# Reshaping a nanobody against a peptidase

The starting design was a 125-residue nanobody that sat against a largely helical face of its target, a peptidase, with all three of its CDR loops in contact. Every structure and every effect on binding described here was computed, and none was measured.

Target sequence: MIKSFGHRALKRLYEQDDGSRLPQDMVPRIAAILAALDSAGSPQDLDRPSLRLHPLKGKRQGKWAVTVRANWRITFSMSDGNAFDVDFEDYH

Starting nanobody: EVQLQASGGGFVQPGGSLRLSCAASGYTRIPLVVGWFRQAPGKEREFVSAIQRLGGGATYYADSVKGRFTISRDNSKNTVYLQMNSLRAEDTATYYCAPAKIDLDSGRPFYTHYWGQGTQVTVSS

The predicted pose of the binder on its target:
């Protein structure tokens, strides 16, 4: 299950199936990633080549990232089969 | 863990139609991805159809049922339906609905191991 979000547009998509506040070309892949997180038991359930799953370091240690496309990623933490603080960001 | 209950099976002649229903027990919300799977005696479990709630409600069908079966979702009733038309003897099986996952590399749905009770569909003269 996804229990919390750091990004309001992701929350809106997940709770209301309303992707209008996200980049429209990314909505199908974001929706697929959210569905995978919803059913995931651990971060390793998202260990797919195209996602480039990896842990974050430093002040964000304990979080994971997967690639949506280009520099855009979804970040999250997991505990007891639930995802928390699910966020969507552009990074460089 | 969500328990999904399949219902609506029965006996039907070839060319006939049935509609199967899949509902979550209790007040629990239906999973974001729900799949229909079937198993005939002595055969492997087989993917039939799946529906994803997010992203405009993407649907998926096995080639063997495409054009004959239609999956749909009624969020107000928290229920997924499988409309089966033009039924054939080869469609005879126990049908299960279960939480499903989408393989993010291939885009293909696959099933999980927690299946509830199925509903029997028998297509016979």
């Amino acid at each position: 299950m996804i229990k919390s979000f750091g990004h309001r547009a992701l929350k809106r998509l997940y709770e209301q199936d309303d992707g209008s506040r996200l980049p429209q070309d990314m909505v199908p892949r974001i929706a697929a990633i959210l569905a995978a997180l919803d059913s995931a038991g651990s971060p390793q359930d998202l260990d797919r080549p195209s996602l480039r799953l990896h842990p974050l370091k430093g002040k964000r240690q304990g979080k994971w990232a997967v690639t949506v496309r280009a520099n855009w990623r979804i970040t999250f933490s997991m505990s007891d089969g639930n995802a928390f603080d699910v966020d969507f960001e552009d990074y460089h | 863990e969500v328990q999904l209950q399949a219902s609506g099976g029965g006996f039907v002649q070839p060319g006939g139609s049935l509609r199967l229903s899949c509902a979550a027990s209790g007040y629990t919300r239906i999973p974001l991805v729900v799949g229909w799977f079937r198993q005939a005696p002595g055969k492997e479990r087989e993917f039939v159809s799946a529906i994803q709630r997010l992203g405009g409600g993407a649907t998926y069908y096995a080639d063997s049922v495409k054009g004959r079966f239609t999956i749909s979702r009624d969020n107000s009733k928290n229920t997924v339906y499988l409309q089966m038309n033009s039924l054939r003897a080869e469609d005879t099986a126990t049908y299960y609905c279960a939480p499903a996952k989408i393989d993010l590399d291939s885009g293909r749905p696959f099933y999980t191991h927690y299946w509830g009770q199925g509903t029997q569909v028998t297509v016979s003269s």

Residues are numbered sequentially along each chain, without an antibody numbering scheme. In CDR1, Leu32 lay against the target's Tyr14, Ala35 and Asp38. In CDR2, Arg53 hydrogen-bonded to the backbone of target Tyr14, Leu54 rested on target Tyr14 and Ala31, and the backbone of Gly55 bonded to target Asp17.

In CDR3, Leu104 covered the target's Ala32, Ile33 and Leu51. On either side of it, Asp103 and Asp105 formed salt bridges with target Arg48, and Asp105 also hydrogen-bonded to target Ser50.

Each candidate was built from the best design so far, called the reference, and compared with it.

## Leu54→Thr and Asp105→Glu

The first candidate combined Leu54→Thr in CDR2 with Asp105→Glu in CDR3, and it was predicted to bind worse than the starting design. It could not be placed reliably, so only the old contacts offered clues. Threonine has less hydrophobic surface for target Tyr14 and Ala31. Glutamate keeps the charge, but its extra carbon may have spoiled the fit to target Arg48 and Ser50.

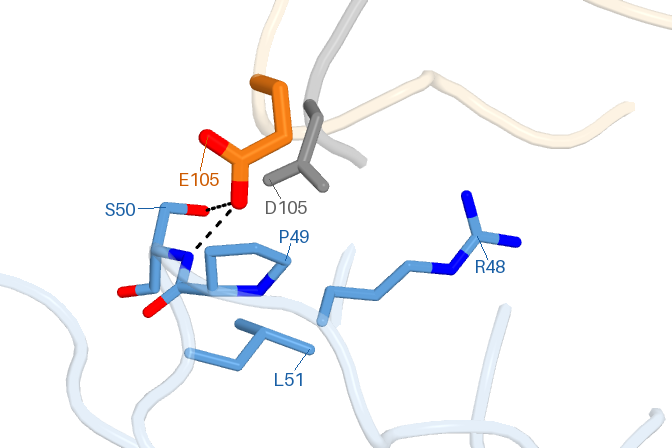
Asp105→Glu is shown with the old side chain in gray, the new one in orange, and target Arg48, Pro49, Ser50 and Leu51 in blue. Each close-up shows one of several predicted models, with close polar atoms joined by dashes; only those that persist from model to model count as bonds in the text.

## Val33→Leu and Arg53→Met

With Val33→Leu in CDR1 and Arg53→Met in CDR2, predicted binding was about the same. Valine had grazed target Ala35, while leucine found no lasting contact. Methionine gave up arginine's hydrogen bond to the target's Tyr14 backbone and only brushed Asp17. Elsewhere, binder Leu54 left target Ala31, and binder Arg73 gained a salt bridge with target Asp17. Gains and losses may have cancelled, and the starting design remained the reference.

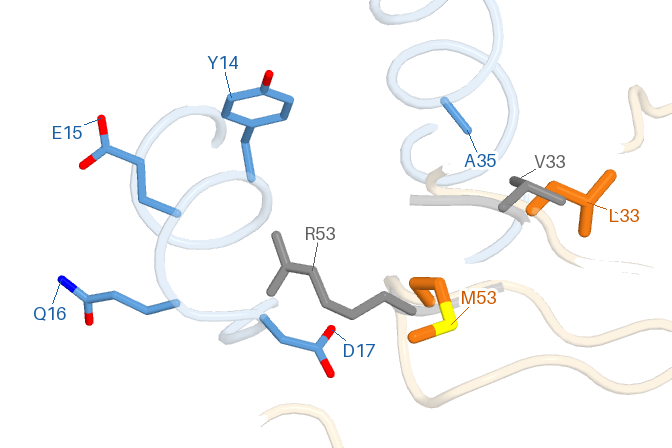
Arg53→Met and Val33→Leu are shown with target Tyr14, Asp17 and Ala35.

## Leu54→Ile, Gly55→Asn and Pro109→Gly

Next came Leu54→Ile and Gly55→Asn in CDR2 with Pro109→Gly in CDR3, a candidate predicted to bind better. Isoleucine kept leucine's contacts with target Tyr14 and Ala31 and added Leu13 and Asp17. Asparagine preserved the backbone hydrogen bond to target Asp17 while also lying against Pro28 and Ala31. Binder position 109 had no stable contact before or after. A fuller CDR2 surface plausibly helped, although no substitution was tested alone. All three entered the new reference.

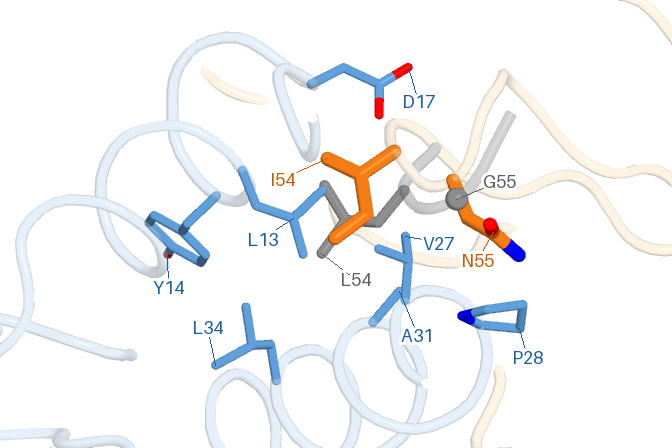
Leu54→Ile and Gly55→Asn appear beside target Leu13, Tyr14, Asp17, Pro28 and Ala31.

## Lys101→Ala and Ile102→Phe

The CDR3 pair Lys101→Ala and Ile102→Phe was predicted to bind better than the reference. Lysine had only skimmed target Ser39 and Asp45, whereas the small alanine settled against target Ala36. Phenylalanine did not keep isoleucine's contact with target Ala32.

The effects spread along the loop, as binder Pro99, Tyr111 and His113 gained contacts with target Ser39, Arg48 and Asp45, respectively. Meanwhile binder Ile54, Asn55 and Leu104 lost theirs with target Tyr14, Ala31 and Leu51. A better-seated CDR3 may have outweighed those losses, and both substitutions were carried forward.

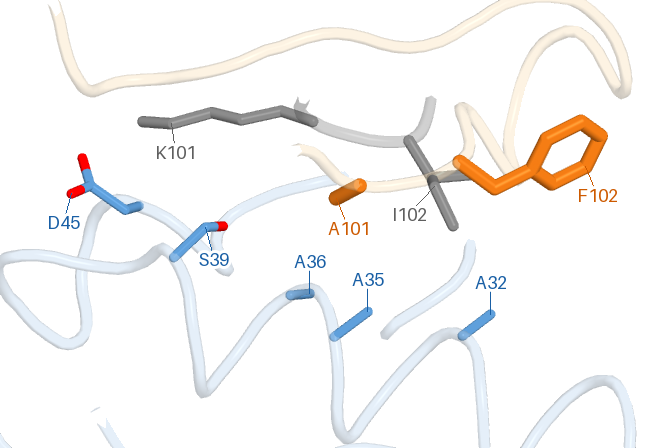
Lys101→Ala and Ile102→Phe are drawn with target Ala32, Ala36, Ser39 and Asp45.

## Tyr111→Glu and His113→Arg

Tyr111→Glu and His113→Arg, both in CDR3, made predicted binding worse. Tyrosine had leaned on target Arg48, and glutamate formed a salt bridge with it instead. Histidine had touched target Asp45 and bonded to its backbone. Arginine made a salt bridge with that aspartate and hydrogen bonds to the backbone of target Ser39 and Ala40.

These attractive-looking contacts did not explain the result. One possibility is that the new charges cost more to strip of water than their pairing returned. Neither substitution was kept.

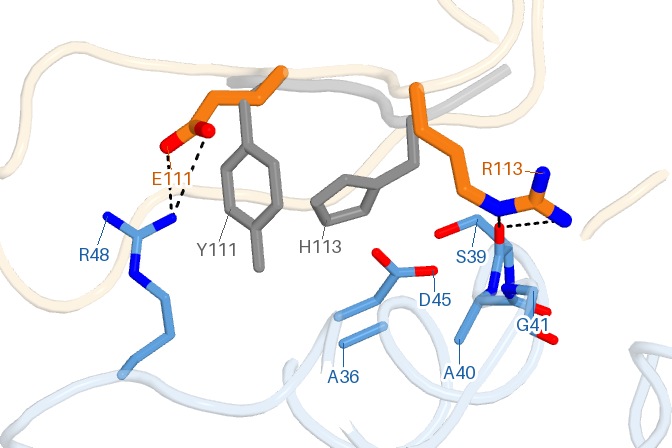
His113→Arg and Tyr111→Glu are shown near target Ser39, Ala40, Gly41, Asp45 and Arg48.

## Arg29→Trp and Asn55→Lys

A candidate carrying Arg29→Trp in CDR1 and Asn55→Lys in CDR2 was predicted to bind worse. Arginine had made glancing contact with target Met1, Tyr14 and Glu15, and tryptophan lay more fully against the latter two. Lysine, however, lost the backbone hydrogen bond to target Asp17, and neighboring binder Ile54 came away from target Leu13 and Ala31. The loosening of CDR2 may have cost more than the aromatic ring supplied, and the reference stood.

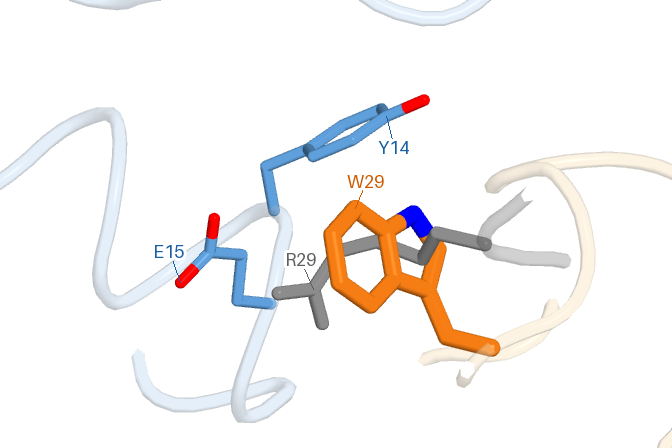
Arg29→Trp is shown by target Tyr14 and Glu15, with the old binder laid onto the new pose.

## Ile54→Gly, Ala101→Thr and Asp105→Leu

Predicted binding was far worse with Ile54→Gly in CDR2 plus Ala101→Thr and Asp105→Leu in CDR3. No dependable pose emerged, but each old residue had held a place in the interface. Glycine removed the side chain that met target Leu13, Asp17 and Ala31, and threonine added bulk where alanine had met target Ala36. Leucine resembles aspartate in shape, yet its side chain can neither form a salt bridge with target Arg48 nor hydrogen-bond to Ser50. Any of these could have contributed, and all were dropped.

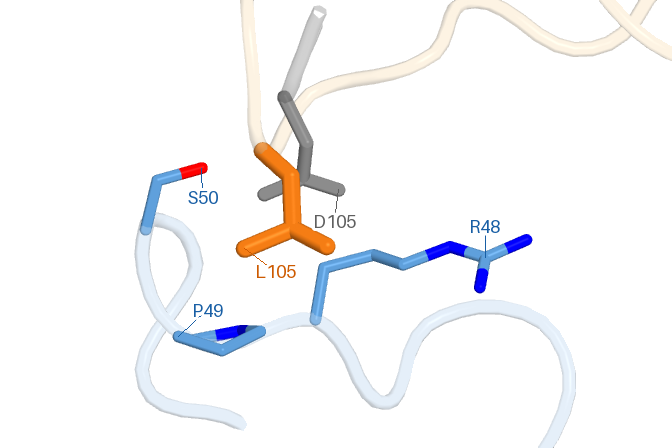
Asp105→Leu appears with target Arg48, Pro49 and Ser50.

## Ile30→Val, Leu32→Phe and Arg53→Gln

Ile30→Val and Leu32→Phe in CDR1, joined by Arg53→Gln in CDR2, gave a candidate predicted to bind much worse. Binder position 30 stayed out of steady contact. Phenylalanine retained leucine's contacts with target Tyr14 and Leu34 and its backbone bond to Asp38, but it lost Ala35, which binder Val33 picked up. Glutamine lost the hydrogen bond to the target's Tyr14 backbone. The ring may have fitted poorly against the helix, though these modest changes hardly accounted for so large a drop. The candidate was set aside.

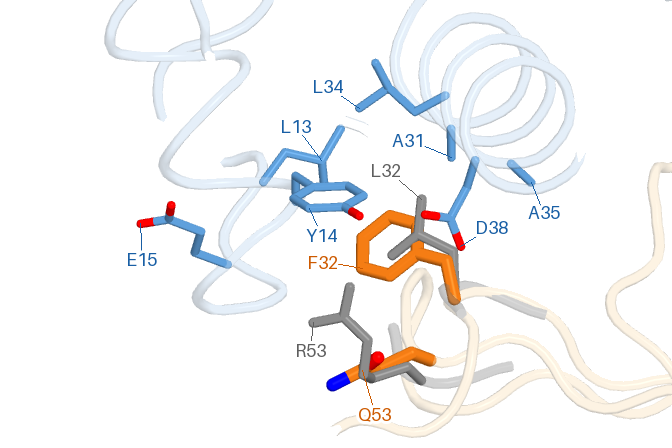
Leu32→Phe and Arg53→Gln are drawn among target Tyr14, Leu34, Ala35 and Asp38.

## Arg53→Lys and Ile54→Val

The CDR2 substitutions Arg53→Lys and Ile54→Val led to worse predicted binding. Lysine kept the charge but lost the bond to the backbone of target Tyr14. Valine, a carbon smaller than isoleucine, still met target Leu13 and Asp17 but no longer reached Ala31. The candidate with Met53 had lost the same hydrogen bond without a net penalty, which cast some suspicion on the shorter valine. Neither substitution was retained here.

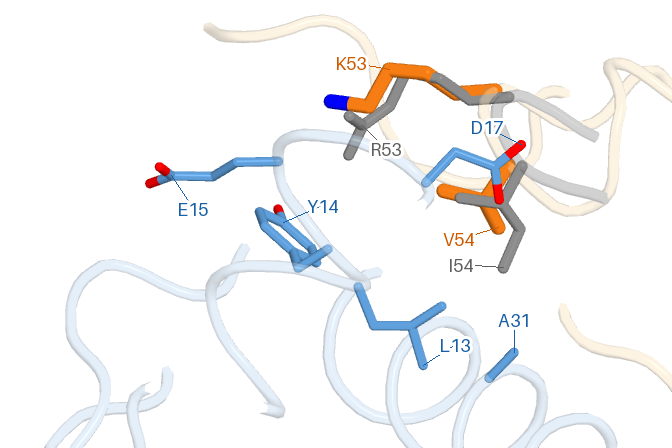
Ile54→Val and Arg53→Lys are shown with target Leu13, Tyr14, Asp17 and Ala31.

## Val33→Leu and Arg108→Gly

When Val33→Leu in CDR1 was paired with Arg108→Gly in CDR3, the candidate was predicted to bind better. Little changed at either site: leucine grazed target Ala35 as valine had, and binder position 108 had no persistent partner. The gains lay elsewhere in CDR3. Binder Phe102 came to rest on target Ala32, while binder Tyr114 met target Gly41 and hydrogen-bonded to Asp45. This suggested an indirect effect on how the loop sat, and both substitutions joined the reference.

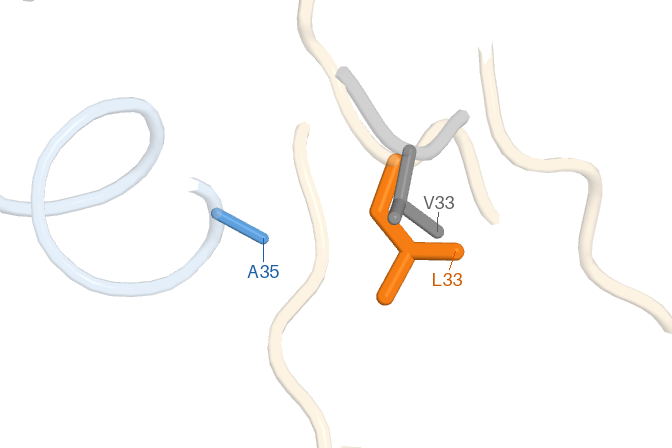
Val33→Leu appears next to target Ala35.

## Gln52→Ile and Arg53→Lys

Better binding was predicted for Gln52→Ile with Arg53→Lys, both in CDR2. Isoleucine lightly touched target Ala35, where glutamine had made no regular contact. Lysine again gave up the bond to the target's Tyr14 backbone.

This time, though, binder Arg29 gained a hydrogen bond to target Tyr14 and a salt bridge with Asp38. Binder Ile54 also regained target Tyr14, while binder His113 lost a hydrogen bond to target Asp45. Lys53 had now appeared in both a losing and a winning candidate, so its surroundings seemed to matter more than the bond it gave up. The pair was carried forward.

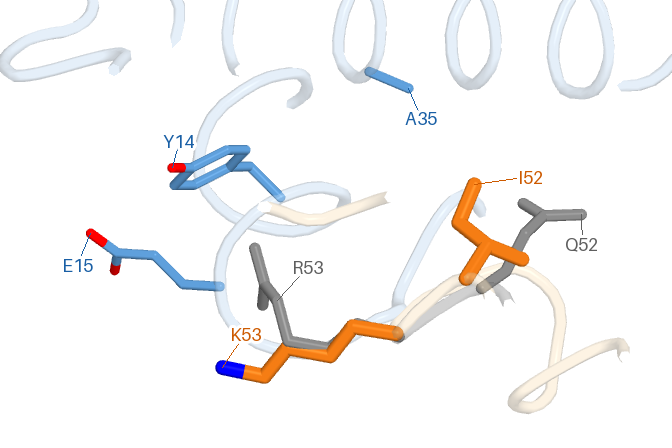
Arg53→Lys and Gln52→Ile are drawn with target Tyr14, Glu15 and Ala35.

## Leu32→Asn and Pro99→Thr

The candidate with Leu32→Asn in CDR1 and Pro99→Thr in CDR3 was predicted to bind far worse, and its position on the target was uncertain. Leucine had nestled among target Tyr14, Leu34, Ala35 and Asp38, a mostly hydrophobic patch unlikely to welcome a polar amide. Proline had rested on target Ser39, and its ring may also have braced the base of CDR3. The reference was unchanged.

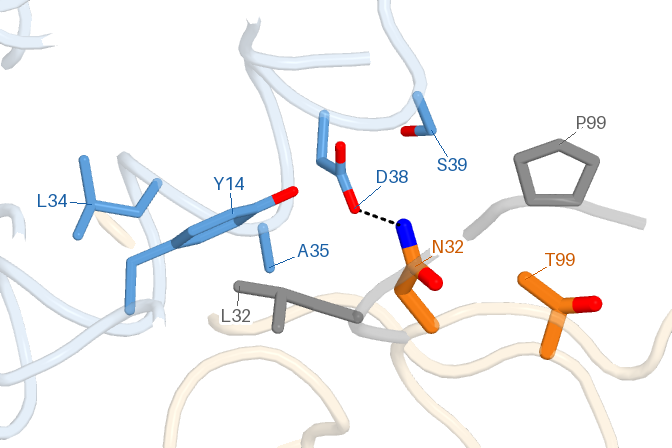
Leu32→Asn and Pro99→Thr are shown with target Tyr14, Leu34, Ala35, Asp38 and Ser39.

## Pro99→Leu and Phe102→Ala

Within CDR3, Pro99→Leu and Phe102→Ala made predicted binding much worse. Leucine still met target Ser39, but alanine scarcely reached Ala32, which phenylalanine had covered. The whole pose shifted. Although binder Lys53 gained contact with target Asp17, binder Arg29 lost its contact with target Met1, its hydrogen bond to Tyr14 and its salt bridge with Asp38. Changes in one loop had apparently unsettled another, and both were discarded.

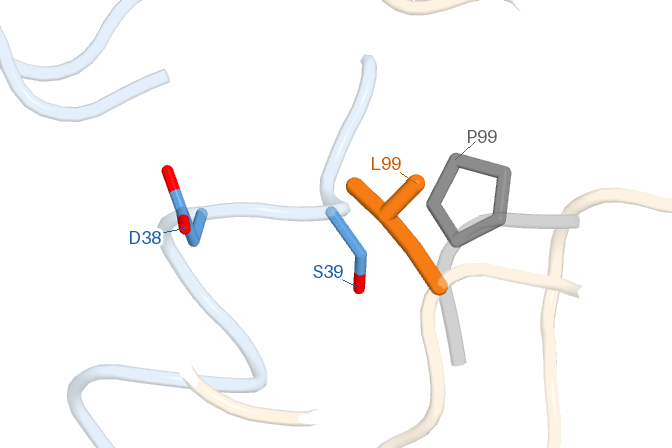
Pro99→Leu appears beside target Asp38 and Ser39.

## Arg29→Gly, Asn55→Asp and Ala100→Phe

Arg29→Gly, Asn55→Asp and Ala100→Phe, one in each CDR, produced a candidate predicted to bind far worse. With no trustworthy pose, the reasons could only be inferred. Glycine removed a side chain that had linked target Met1, Ile2, Tyr14 and Asp38. Aspartate put a negative charge at a position next to target Asp17, and phenylalanine added bulk where the binder's backbone had bonded to target Ser39. None was kept.

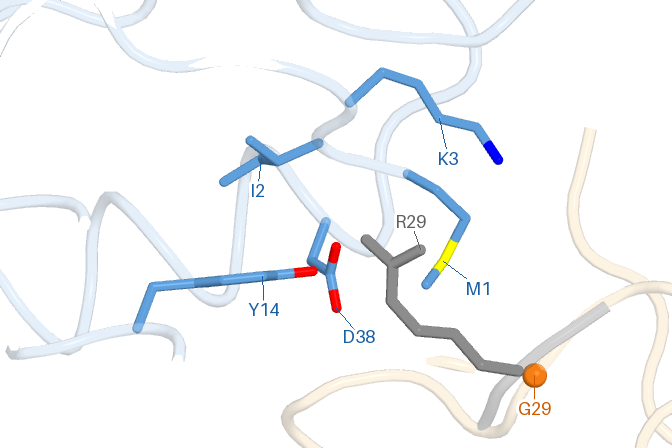
Arg29→Gly is shown near target Met1, Ile2, Tyr14 and Asp38, with the variant laid onto the earlier design's pose.

## Arg29→Leu and Tyr111→Asp

Much worse binding was predicted for Arg29→Leu in CDR1 with Tyr111→Asp in CDR3. Leucine, lacking arginine's reach and charged tip, held none of its contacts. Aspartate replaced tyrosine's contact with target Arg48 by a salt bridge, as glutamate had earlier, again in a losing candidate. Binder Asn55 gained target Ala31, but binder Pro31 left target Met1, and binder Pro99 and Ala100 lost their hold on target Ser39. The reference stayed in place.

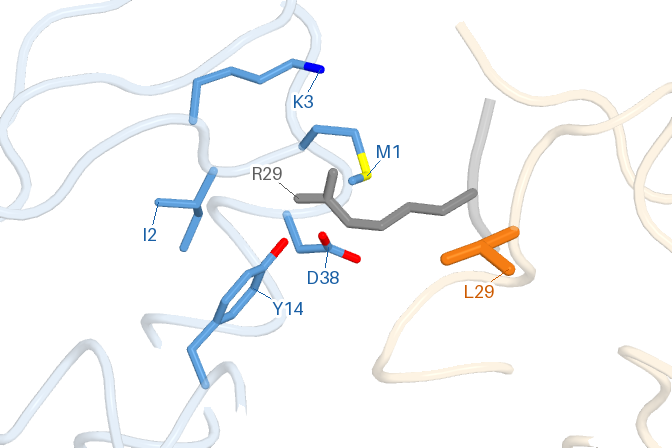
Arg29→Leu is drawn with target Met1, Ile2, Tyr14 and Asp38.

## Pro99→Val and Tyr111→Arg

With Pro99→Val and Tyr111→Arg in CDR3, the nanobody was predicted to bind far worse. Valine made only faint contact with target Ser39, and arginine brought a positive charge close to target Arg48, where repulsion was likely. Binder Ala100 lost its backbone bond to target Ser39, while binder Pro31 and Leu32 slipped off target Met1 and Leu34, respectively. The pair was not adopted.

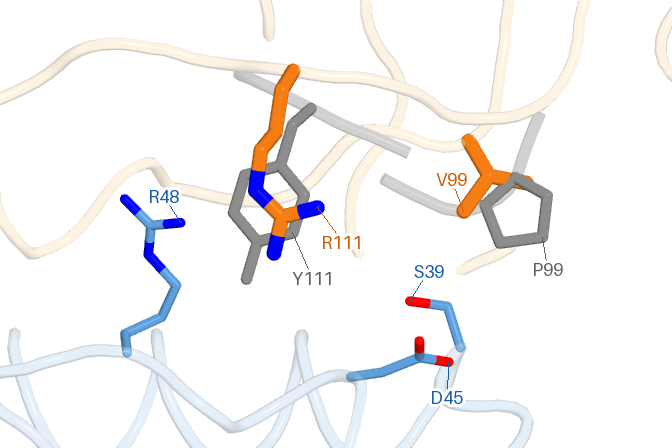
Tyr111→Arg and Pro99→Val are shown by target Ser39, Asp45 and Arg48.

## Leu33→Asn, Leu104→Phe and Tyr114→Asn

Leu33→Asn in CDR1, with Leu104→Phe and Tyr114→Asn in CDR3, left predicted binding far worse. Phenylalanine actually extended leucine's contact with target Ala32 to Ile33 and Leu51, and added a backbone bond to Ser50. But binder Asn33 only skimmed target Ala35, and Asn114 lost tyrosine's contacts and hydrogen bonds with target Gly41 and Asp45. CDR1 also loosened from target Met1, Leu34 and Asp38. These losses probably outweighed any local gain, and the candidate was dropped.

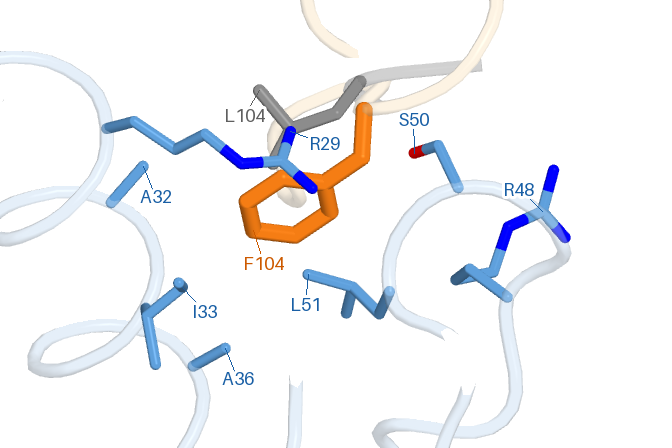
Leu104→Phe appears among target Ala32, Ile33, Ser50 and Leu51.

## The final design

The best design overall was the reference established by Gln52→Ile and Arg53→Lys. It also carried Val33→Leu, Leu54→Ile, Gly55→Asn, Lys101→Ala, Ile102→Phe, Arg108→Gly and Pro109→Gly. It was predicted to bind far better than the starting design, and its interface was modelled with confidence.

Final nanobody: EVQLQASGGGFVQPGGSLRLSCAASGYTRIPLLVGWFRQAPGKEREFVSAIIKINGGATYYADSVKGRFTISRDNSKNTVYLQMNSLRAEDTATYYCAPAAFDLDSGGGFYTHYWGQGTQVTVSS

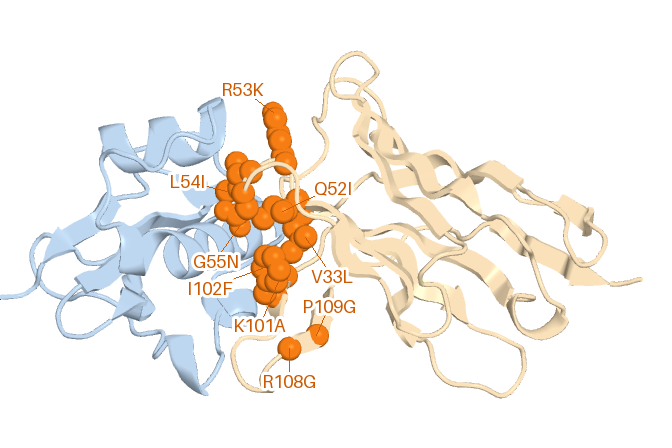
The final complex is shown with the target in pale blue, the binder in pale orange, and side chains that differ from the start as orange spheres.

## What this target wanted from a binder

Because substitutions always came in groups, the preferences at single positions remained inferences. Around the target's Tyr14 and its helix from Ala31 to Asp38, the predictions favored aliphatic side chains: binder Leu32, Leu33 and Ile54. At the edges of that patch, they favored binder Arg29 reaching target Tyr14 and Asp38, and the backbone of binder Asn55 and Gly56 bonding to target Asp17.

In CDR3, they favored compact Pro99, Ala100 and Ala101 against target Ser39 and Ala36, with hydrophobic Phe102 and Leu104 over target Ala32. Binder Asp103 and Asp105 paired with target Arg48, the latter also bonding to Ser50. Rings completed the interface, with binder Tyr111 on target Arg48 and binder His113 and Tyr114 at target Asp45.

The predictions went against candidates that shortened binder position 54, put asparagine at 32, 33 or 114, or replaced Arg29, Leu32, Pro99 or Asp105. They also disfavored candidates with either charge at binder position 111, even when a new salt bridge formed. Above all, they favored substitutions that left all three loops seated together.